Nanobody variants against a transposase IS200-like protein

The target is a transposase IS200-like domain-containing protein from Pseudomonadota.

Target sequence: MTNYRDNRVPGGTFFFTVRLLDRDSTLLTDHFSAFGEAMRQARVRKPFHVDAWVVLPDHAHAIWTLPPGDHDCASRWRAVKIAFSKALHKACLPGGAKAKGDAGTGDGTIWERHYRDYRVGDDEEYSSLIDYVHSNPMRHGFCQHPAEWPWSSLHRFVAAGFTPPARPLAPPPWMRPANQPTRKIRRQTTF

Starting nanobody, numbered sequentially along the chain: QVQLVETGGGLVQPGGSLRLSCAASGFSLSPAPMGWARQVPGKGLEWVSYIAVLGRTDYQSSVKGRFTISRDNAKSTVYLQMNSLKPEDTAVYYCARVRFTRTSSGTTLRADYWGQGTQVTVSS

This is the structural model for those sequences.
């Protein structure tokens, strides 16, 4: 880990998942520079620290630490989502030009509304969630090793001397819905 | 709609070369590991090669040193350069989008999409 924050009560540390509506989408990795710029703009407007992150084609995970006394994750994510959608629209790219700002974000936006913000409770949980974030592309089958995924904060951690996770980590119990399938078993062809 | 279209097959003499191309549409190639499989007459489907997102490659032992997989994400195309071809390389070759699945014995490949294939025949 690059920096240790122990016993801080105001300005919590939170784990997030954000998802696109289209589960077959590749918009987040295709337009990674636009997503990064949206994050930069949001951080300028309302500061926060990005402890760890990973971007998959259709979803992202992040760990943020907010300033003391600040709990407003929602306005920050709203700013990121708006800036990303505007960037896609400005470049006449799919998902930006067709986005509608209706009352329901699920109908007129590219983003799912269902995400969890989870407050990180202690240093052991913090370390485990960083490993979960960095190992997530392996869990989804995109790579054999986390260093083979370009859209990840892992590379910064490795450069700082941390060992990457060797195996994908299971989701924490609080993240798994009761009805979620434990295996993907649809149209699968094995070599 | 995801589509993979293989081209470049044909009849070639032993020792010859062919370059297969796989045009991908309906998805971005950039975040996708890709591979080639072949169906040898009477032997079922076997993997030939794969290429990871950042370009790491691997090959079946029988083709290593003779075949080279590559990708051009800007052209949405995957290639298989096949040199020093042998009669046992005769097969229908399929391009595939792959995923890695971990097992107790290591990592295996599975294809979630593949094309209709291109015939390669190596014969005098």
């Amino acid at each position: 880990m690059t920096n240790y924050r122990d016993n801080r009560v105001p300005g919590g540390t939170f784990f997030f998942t954000v998802r696109l509506l289209d589960r077959d989408s590749t918009l987040l990795t295709d337009h990674f520079s636009a997503f990064g710029e949206a994050m930069r703009q949001a951080r300028v407007r309302k500061p926060f620290h990005v402890d760890a992150w990973v971007v998959l084609p259709d979803h992202a995970h992040a760990i943020w630490t907010l300033p003391p006394g600040d709990h407003d994750c929602a306005s920050r994510w709203r700013a990121v989502k708006i800036a990303f959608s505007k960037a896609l629209h400005k470049a006449c790219l799919p998902g930006g030009a067709k986005a509608k700002g209706d009352a329901g974000t699920g109908d007129g936006t590219i983003w799912e509304r269902h995400y969890r913000d989870y407050r990180v409770g202690d240093d052991e949980e913090y370390s485990s969630l960083i490993d979960y974030v960095h190992s997530n592309p392996m869990r989804h089958g995109f790579c054999q090793h986390p260093a083979e995924w370009p859209w990840s904060s892992l590379h910064r951690f490795v450069a700082a001397g941390f060992t990457p996770p060797a195996r994908p980590l299971a989701p924490p119990p609080w993240m798994r819905p009761a009805n979620q399938p434990t295996r993907k078993i649809r149209r699968q062809t094995t070599f | 709609q995801v589509q993979l279209v293989e081209t470049g097959g044909g009849l070639v003499q032993p020792g010859g070369s062919l370059r297969l191309s796989c045009a991908a549409s309906g998805f971005s190639l950039s975040p996708a590991p890709m591979g080639w499989a072949r169906q040898v007459p009477g032997k079922g489907l076997e993997w030939v090669s794969y290429i990871a997102v950042l370009g790491r490659t691997d090959y079946q032992s029988s083709v290593k040193g003779r075949f080279t997989i590559s990708r051009d994400n800007a052209k949405s195309t995957v290639y298989l350069q096949m040199n020093s071809l042998k009669p046992e390389d005769t097969a229908v070759y399929y391009c595939a989008r792959v995923r890695f699945t971990r097992t107790s014995s290591g990592t295996t490949l599975r294809a979630d999409y593949w094309g209709q294939g291109t015939q390669v025949t190596v014969s005098s």

All structures and binding outcomes here are computed predictions, not measurements.

1. What happens with S to T at position 28, L to G at 54 and L to F at 109? Binder S28 touches target T26 and hydrogen-bonds to D30, L54 rests on target E148 and P150, and L109 grazes target T189 and F191. Result: Computed binding drops sharply, leaving no reliable pose. Glycine may give up useful packing, though the mutations cannot be separated. The starting design remains the reference.

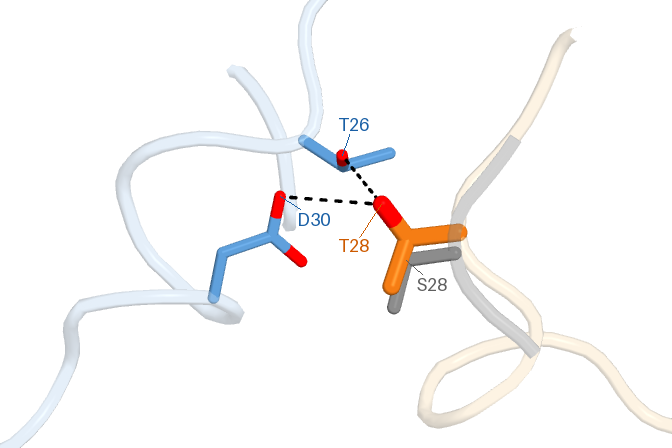
S to T at position 28 beside target T26 and D30, with the old side chain gray, the new one orange and target residues blue. Throughout, dashed lines are the polar contacts of just the one model drawn; the discussion ignores those that don't recur across predictions.

2. How about L to R at position 54 and R to L at 99? Binder L54 meets target E148 and P150, while R99 lies against target G141 and F142. Result: The pair is predicted to weaken binding greatly. Placement is uncertain, so any pairing of the new arginine with target E148 remains speculative.

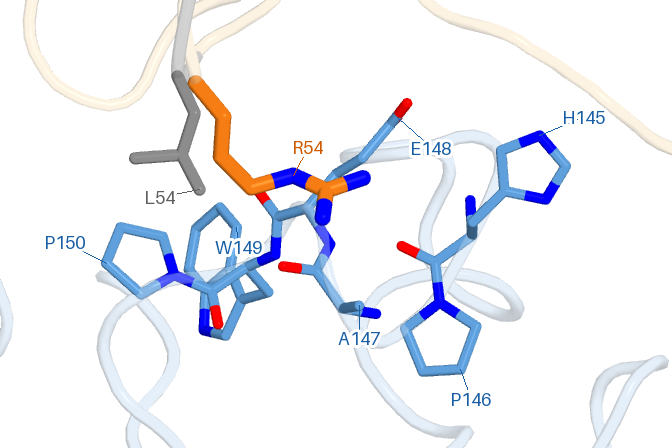
L to R at position 54, overlaid on the reference pose near target E148 and P150.

3. What follows from S to E at position 30, R to H at 102 and T to P at 103? Binder S30 brushes target W151, R102 touches target P168 near positively charged R167, and T103 has no stable contact. Result: This is expected to hurt badly. No dependable pose emerges; proline may restrict the CDR3 loop.

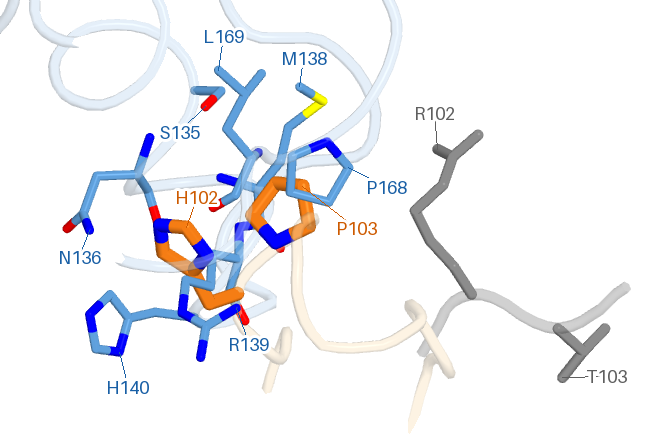
R to H at position 102 and T to P at 103, overlaid on the reference pose near target M138 and P168.

4. What of P to I at position 31, A to G at 52 and R to Y at 102? Binder P31 nestles among target T26, P57, W149 and W151, A52 lacks a steady partner, and R102 meets target P168. Result: Computed binding goes far down, and the pose is unresolved. Losing proline's rigid ring may unsettle CDR1.

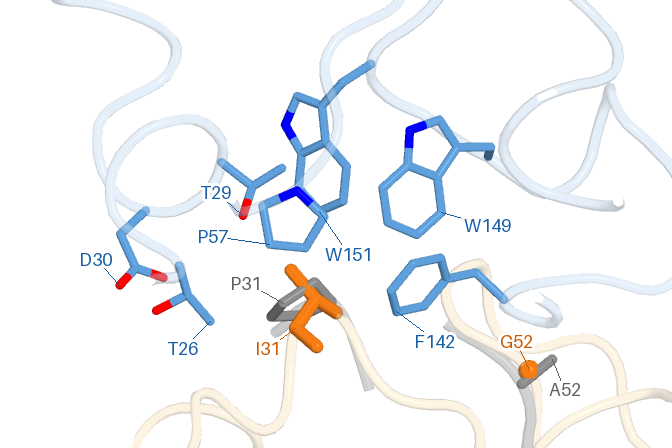
P to I at position 31 and A to G at 52, with target P57, F142, W149 and W151.

5. Does P to N at position 31, with F to Y at 100, help or hurt? Binder P31 sits against the target's W149 and W151. Binder F100 contacts target F142, C143 and Q144 and shares a backbone hydrogen bond with G141. Result: The variant is predicted to impair binding severely. Its placement is unclear, but both positions may prefer nonpolar side chains.

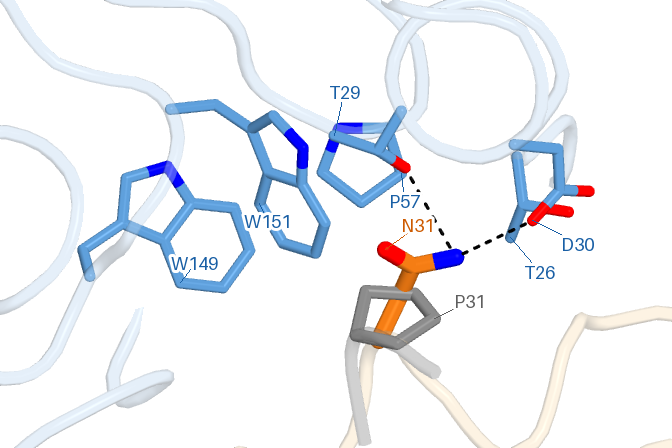
P to N at position 31 beside target T26, P57, W149 and W151.

6. What comes of V to W at position 98, L to A at 109 and R to L at 110? Binder V98 has no lasting target contact, L109 skims target T189 and F191, and R110 leans on target Q188. Result: Computed binding falls steeply, without a trustworthy pose. Bulky tryptophan could distort the base of CDR3.

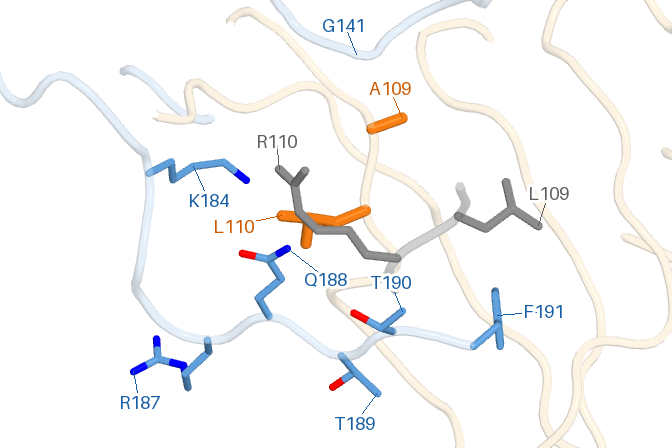
R to L at position 110 and L to A at 109, overlaid on the reference pose near target Q188, T189 and F191.

7. And V to Q at position 98 with R to S at 110? Of these binder residues, only R110 steadily touches the target, at Q188. Result: The mutations are expected to hurt greatly. With no settled pose, contacts cannot explain why.

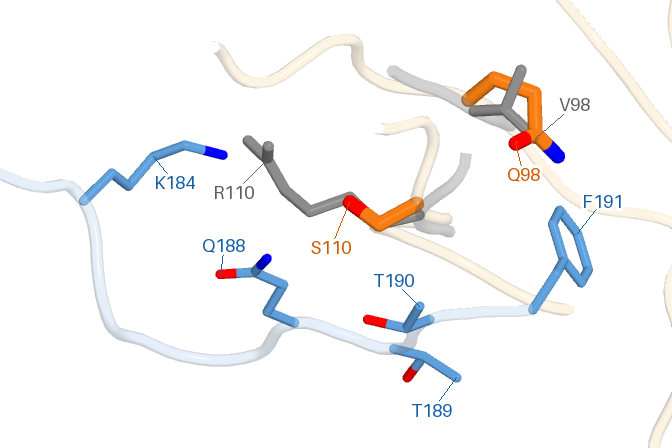
R to S at position 110 and V to Q at 98, overlaid on the reference pose near target Q188 and T189.

8. How do S to G at position 28 and R to K at 102 fare? Binder S28 hydrogen-bonds to target D30, and R102 lies by target R167 and P168. Result: Predicted binding is much weaker, and the geometry is uncertain. Glycine removes a potentially useful hydroxyl, while lysine keeps a charge that target R167 may repel.

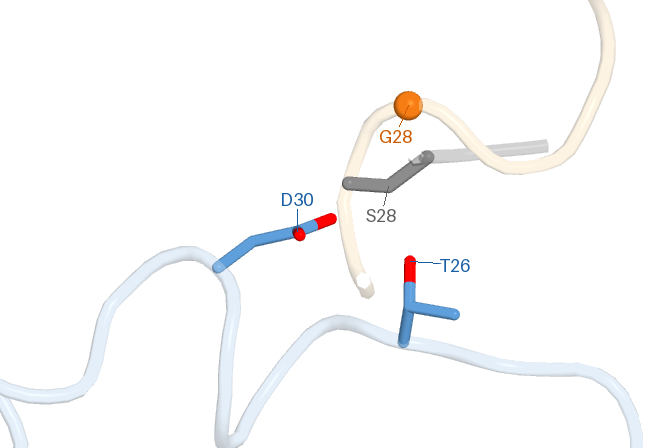
S to G at position 28, overlaid on the reference pose near target T26 and D30.

9. What about S to G at position 30, Y to N at 50 and L to F at 54? Binder S30 grazes target W151, Y50 hydrogen-bonds to target Q144, and L54 contacts target E148 and P150. Result: Computed binding goes down. No pose is reliable, but asparagine may be too short to replace tyrosine's bond.

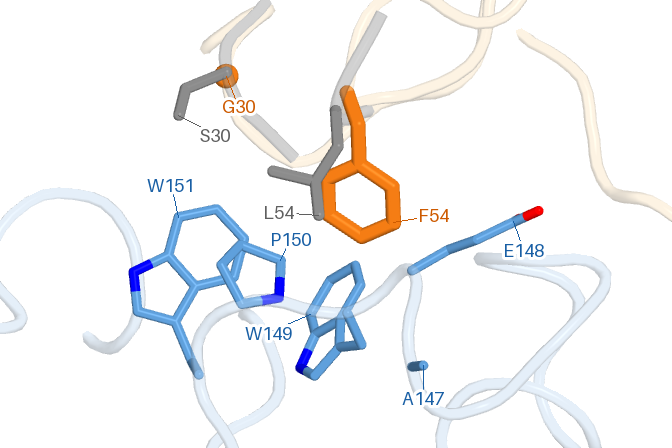
L to F at position 54 and S to G at 30, with target E148, P150 and W151.

10. What happens with P to T at position 31, R to F at 102 and A to G at 111? Binder P31 touches target T26, P57, W149 and W151, R102 meets target P168 near R167, and A111 shares a backbone hydrogen bond with target T189. Result: The variant is predicted to strengthen binding greatly and becomes the reference. The pose shifts, with F102 against target M138, Q144 and P168. Binder T103 gains a backbone hydrogen bond to target R167, and binder W47 reaches target T189. Meanwhile, T31 keeps only target W151, G111 has no steady contact, and binder R56 and W114 lose their links to target Q144 and T189, respectively. Replacing a repelled charge with a nonpolar ring plausibly outweighs these losses, although no mutation is tested alone.

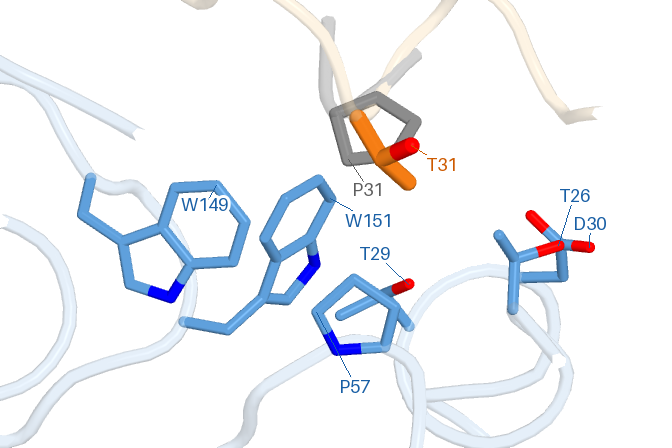
P to T at position 31 beside target T26, P57, W149 and W151.

11. What follows from R to H at position 56, F to L at 102 and T to Y at 107? Binder R56 forms a salt bridge with target E148, F102 covers target M138, Q144 and P168, and T107 also touches Q144. Result: Computed binding goes down sharply. Y107 retains its partner, but H56 only brushes target E148, L102 scarcely reaches target R167 and P168, and binder T103 loses its backbone bond. The missing salt bridge and aromatic packing probably both matter.

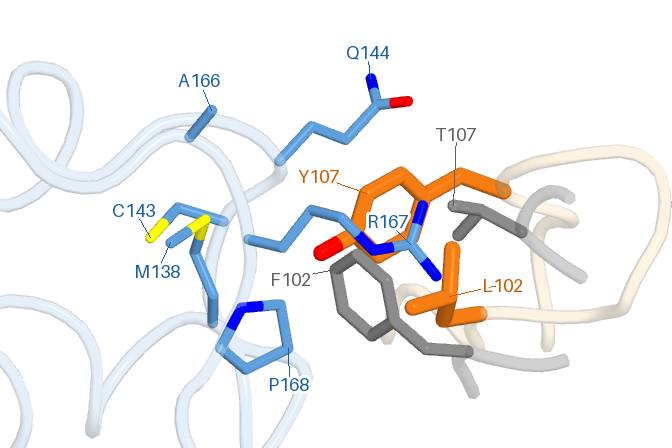
F to L at position 102 and T to Y at 107, with target M138, Q144 and P168.

12. How do F to Y at position 102 and R to I at 110 compare? Binder F102 rests on target M138, Q144 and P168, while R110 skims target Q188. Result: They are predicted to impair binding. Y102 keeps target M138 and P168 and hydrogen-bonds to Q144's backbone, and I110 touches target I185 and Q188. Binder R56 also bonds to target Q144, and binder W114 meets target R187. These gains do not explain the decline, though partly burying a hydroxyl may carry a cost.

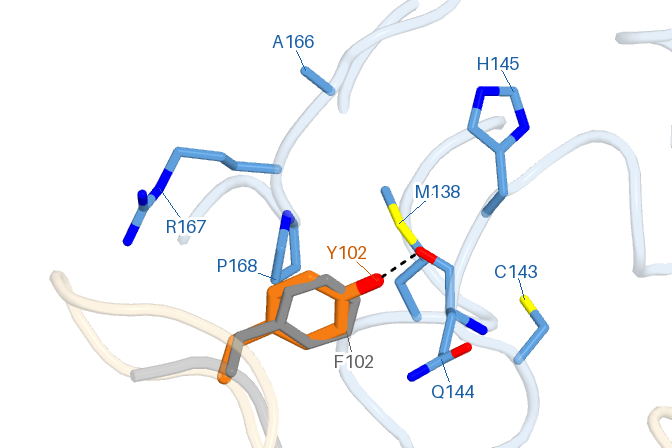
F to Y at position 102 beside target M138, Q144 and P168.

13. What of S to R at position 28, R to H at 56 and R to S at 110? Binder S28 hydrogen-bonds to target D30, R56 pairs with target E148, and R110 grazes target Q188. Result: The combination is expected to hurt. R28 bonds to the backbone of target D30, and S110 bonds to target R186 and touches Q188, but H56 hardly reaches target E148. As in variant 11, the lost salt bridge is a plausible cause.

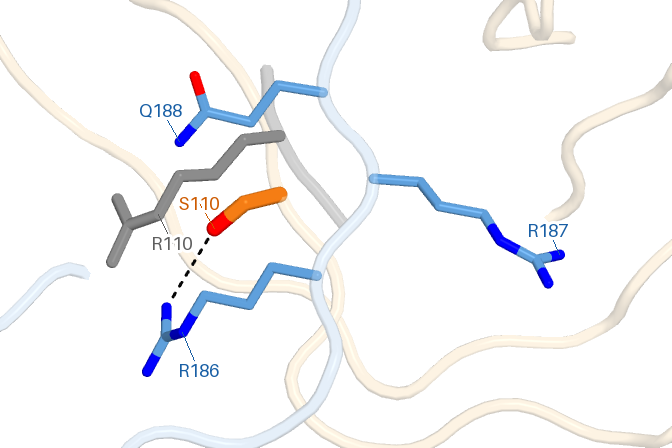
R to S at position 110 beside target R186, R187 and Q188.

14. What comes of T to P at position 31 and S to D at 104? Binder T31 contacts target W151, and S104 lightly touches target R167. Result: Computed binding goes up, making this the reference. P31 again fits against target T26, P57, W149 and W151, while D104 only brushes target R167. Restored packing is the likelier reason, though charge attraction may contribute.

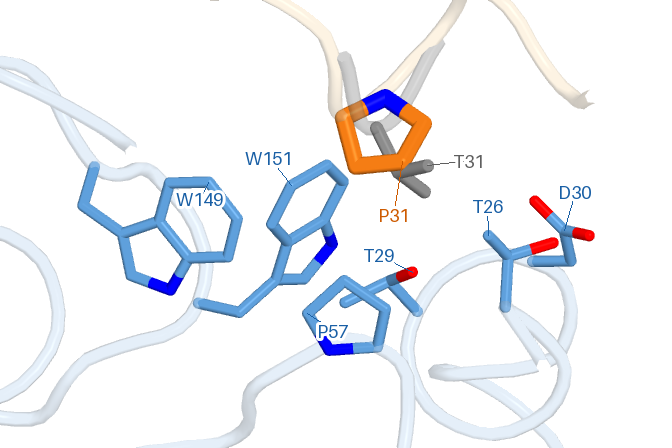
T to P at position 31 beside target T26, P57, W149 and W151.

15. How about P to I at position 31, F to Y at 102 and R to Q at 110? Binder P31 occupies the patch around target W149 and W151, F102 meets target M138, Q144, R167 and P168, and R110 has no steady partner. Result: The variant is predicted to weaken binding greatly. I31 keeps proline's partners and adds target T29, Y102 bonds to the backbones of target C143 and Q144, and binder Q110 and R56 bond to target Q188 and Q144, respectively. However, binder V53 loses target W151. Isoleucine may crowd this patch, and tyrosine's bonds may not repay the cost of shedding water.

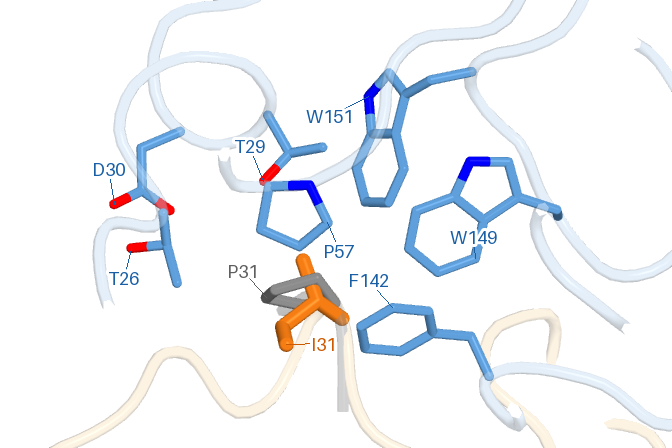
P to I at position 31 beside target T26, T29, W149 and W151.

The best design overall is variant 14, which differs from the start by R to F at position 102, S to D at 104 and A to G at 111.

Its sequence: QVQLVETGGGLVQPGGSLRLSCAASGFSLSPAPMGWARQVPGKGLEWVSYIAVLGRTDYQSSVKGRFTISRDNAKSTVYLQMNSLKPEDTAVYYCARVRFTFTDSGTTLRGDYWGQGTQVTVSS

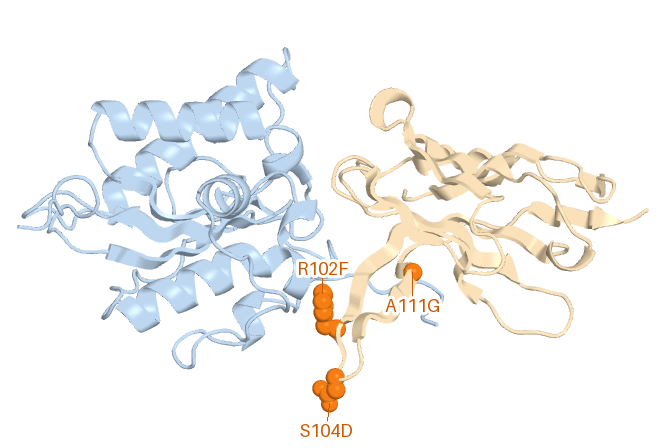
The final complex, with the target pale blue, the binder pale orange and side chains that differ from the start as orange spheres.

The predictions favor a binder with compact proline at 31 against target W149 and W151, flanked by nonpolar V53 and L54 around target P150. They favor phenylalanine at 102 against target M138 and P168, and arginine at 56 opposite target E148. The best model also keeps hydrogen bonds from binder S28 and Y50 to target D30 and Q144, respectively, and backbone bonds from binder F100 and T103 to target G141 and R167. Binder P33, R99 and F100 surround target F142, while hydrophobic framework residues L45, W47 and W114 meet target F191.

Because mutations always come in groups, individual preferences remain inferences. With that caution, the predictions argue against isoleucine or asparagine at binder position 31, histidine at 56, and a positive charge, leucine or tyrosine at 102. They do not reward extra hydrogen bonds that come at the expense of existing packing or the salt bridge.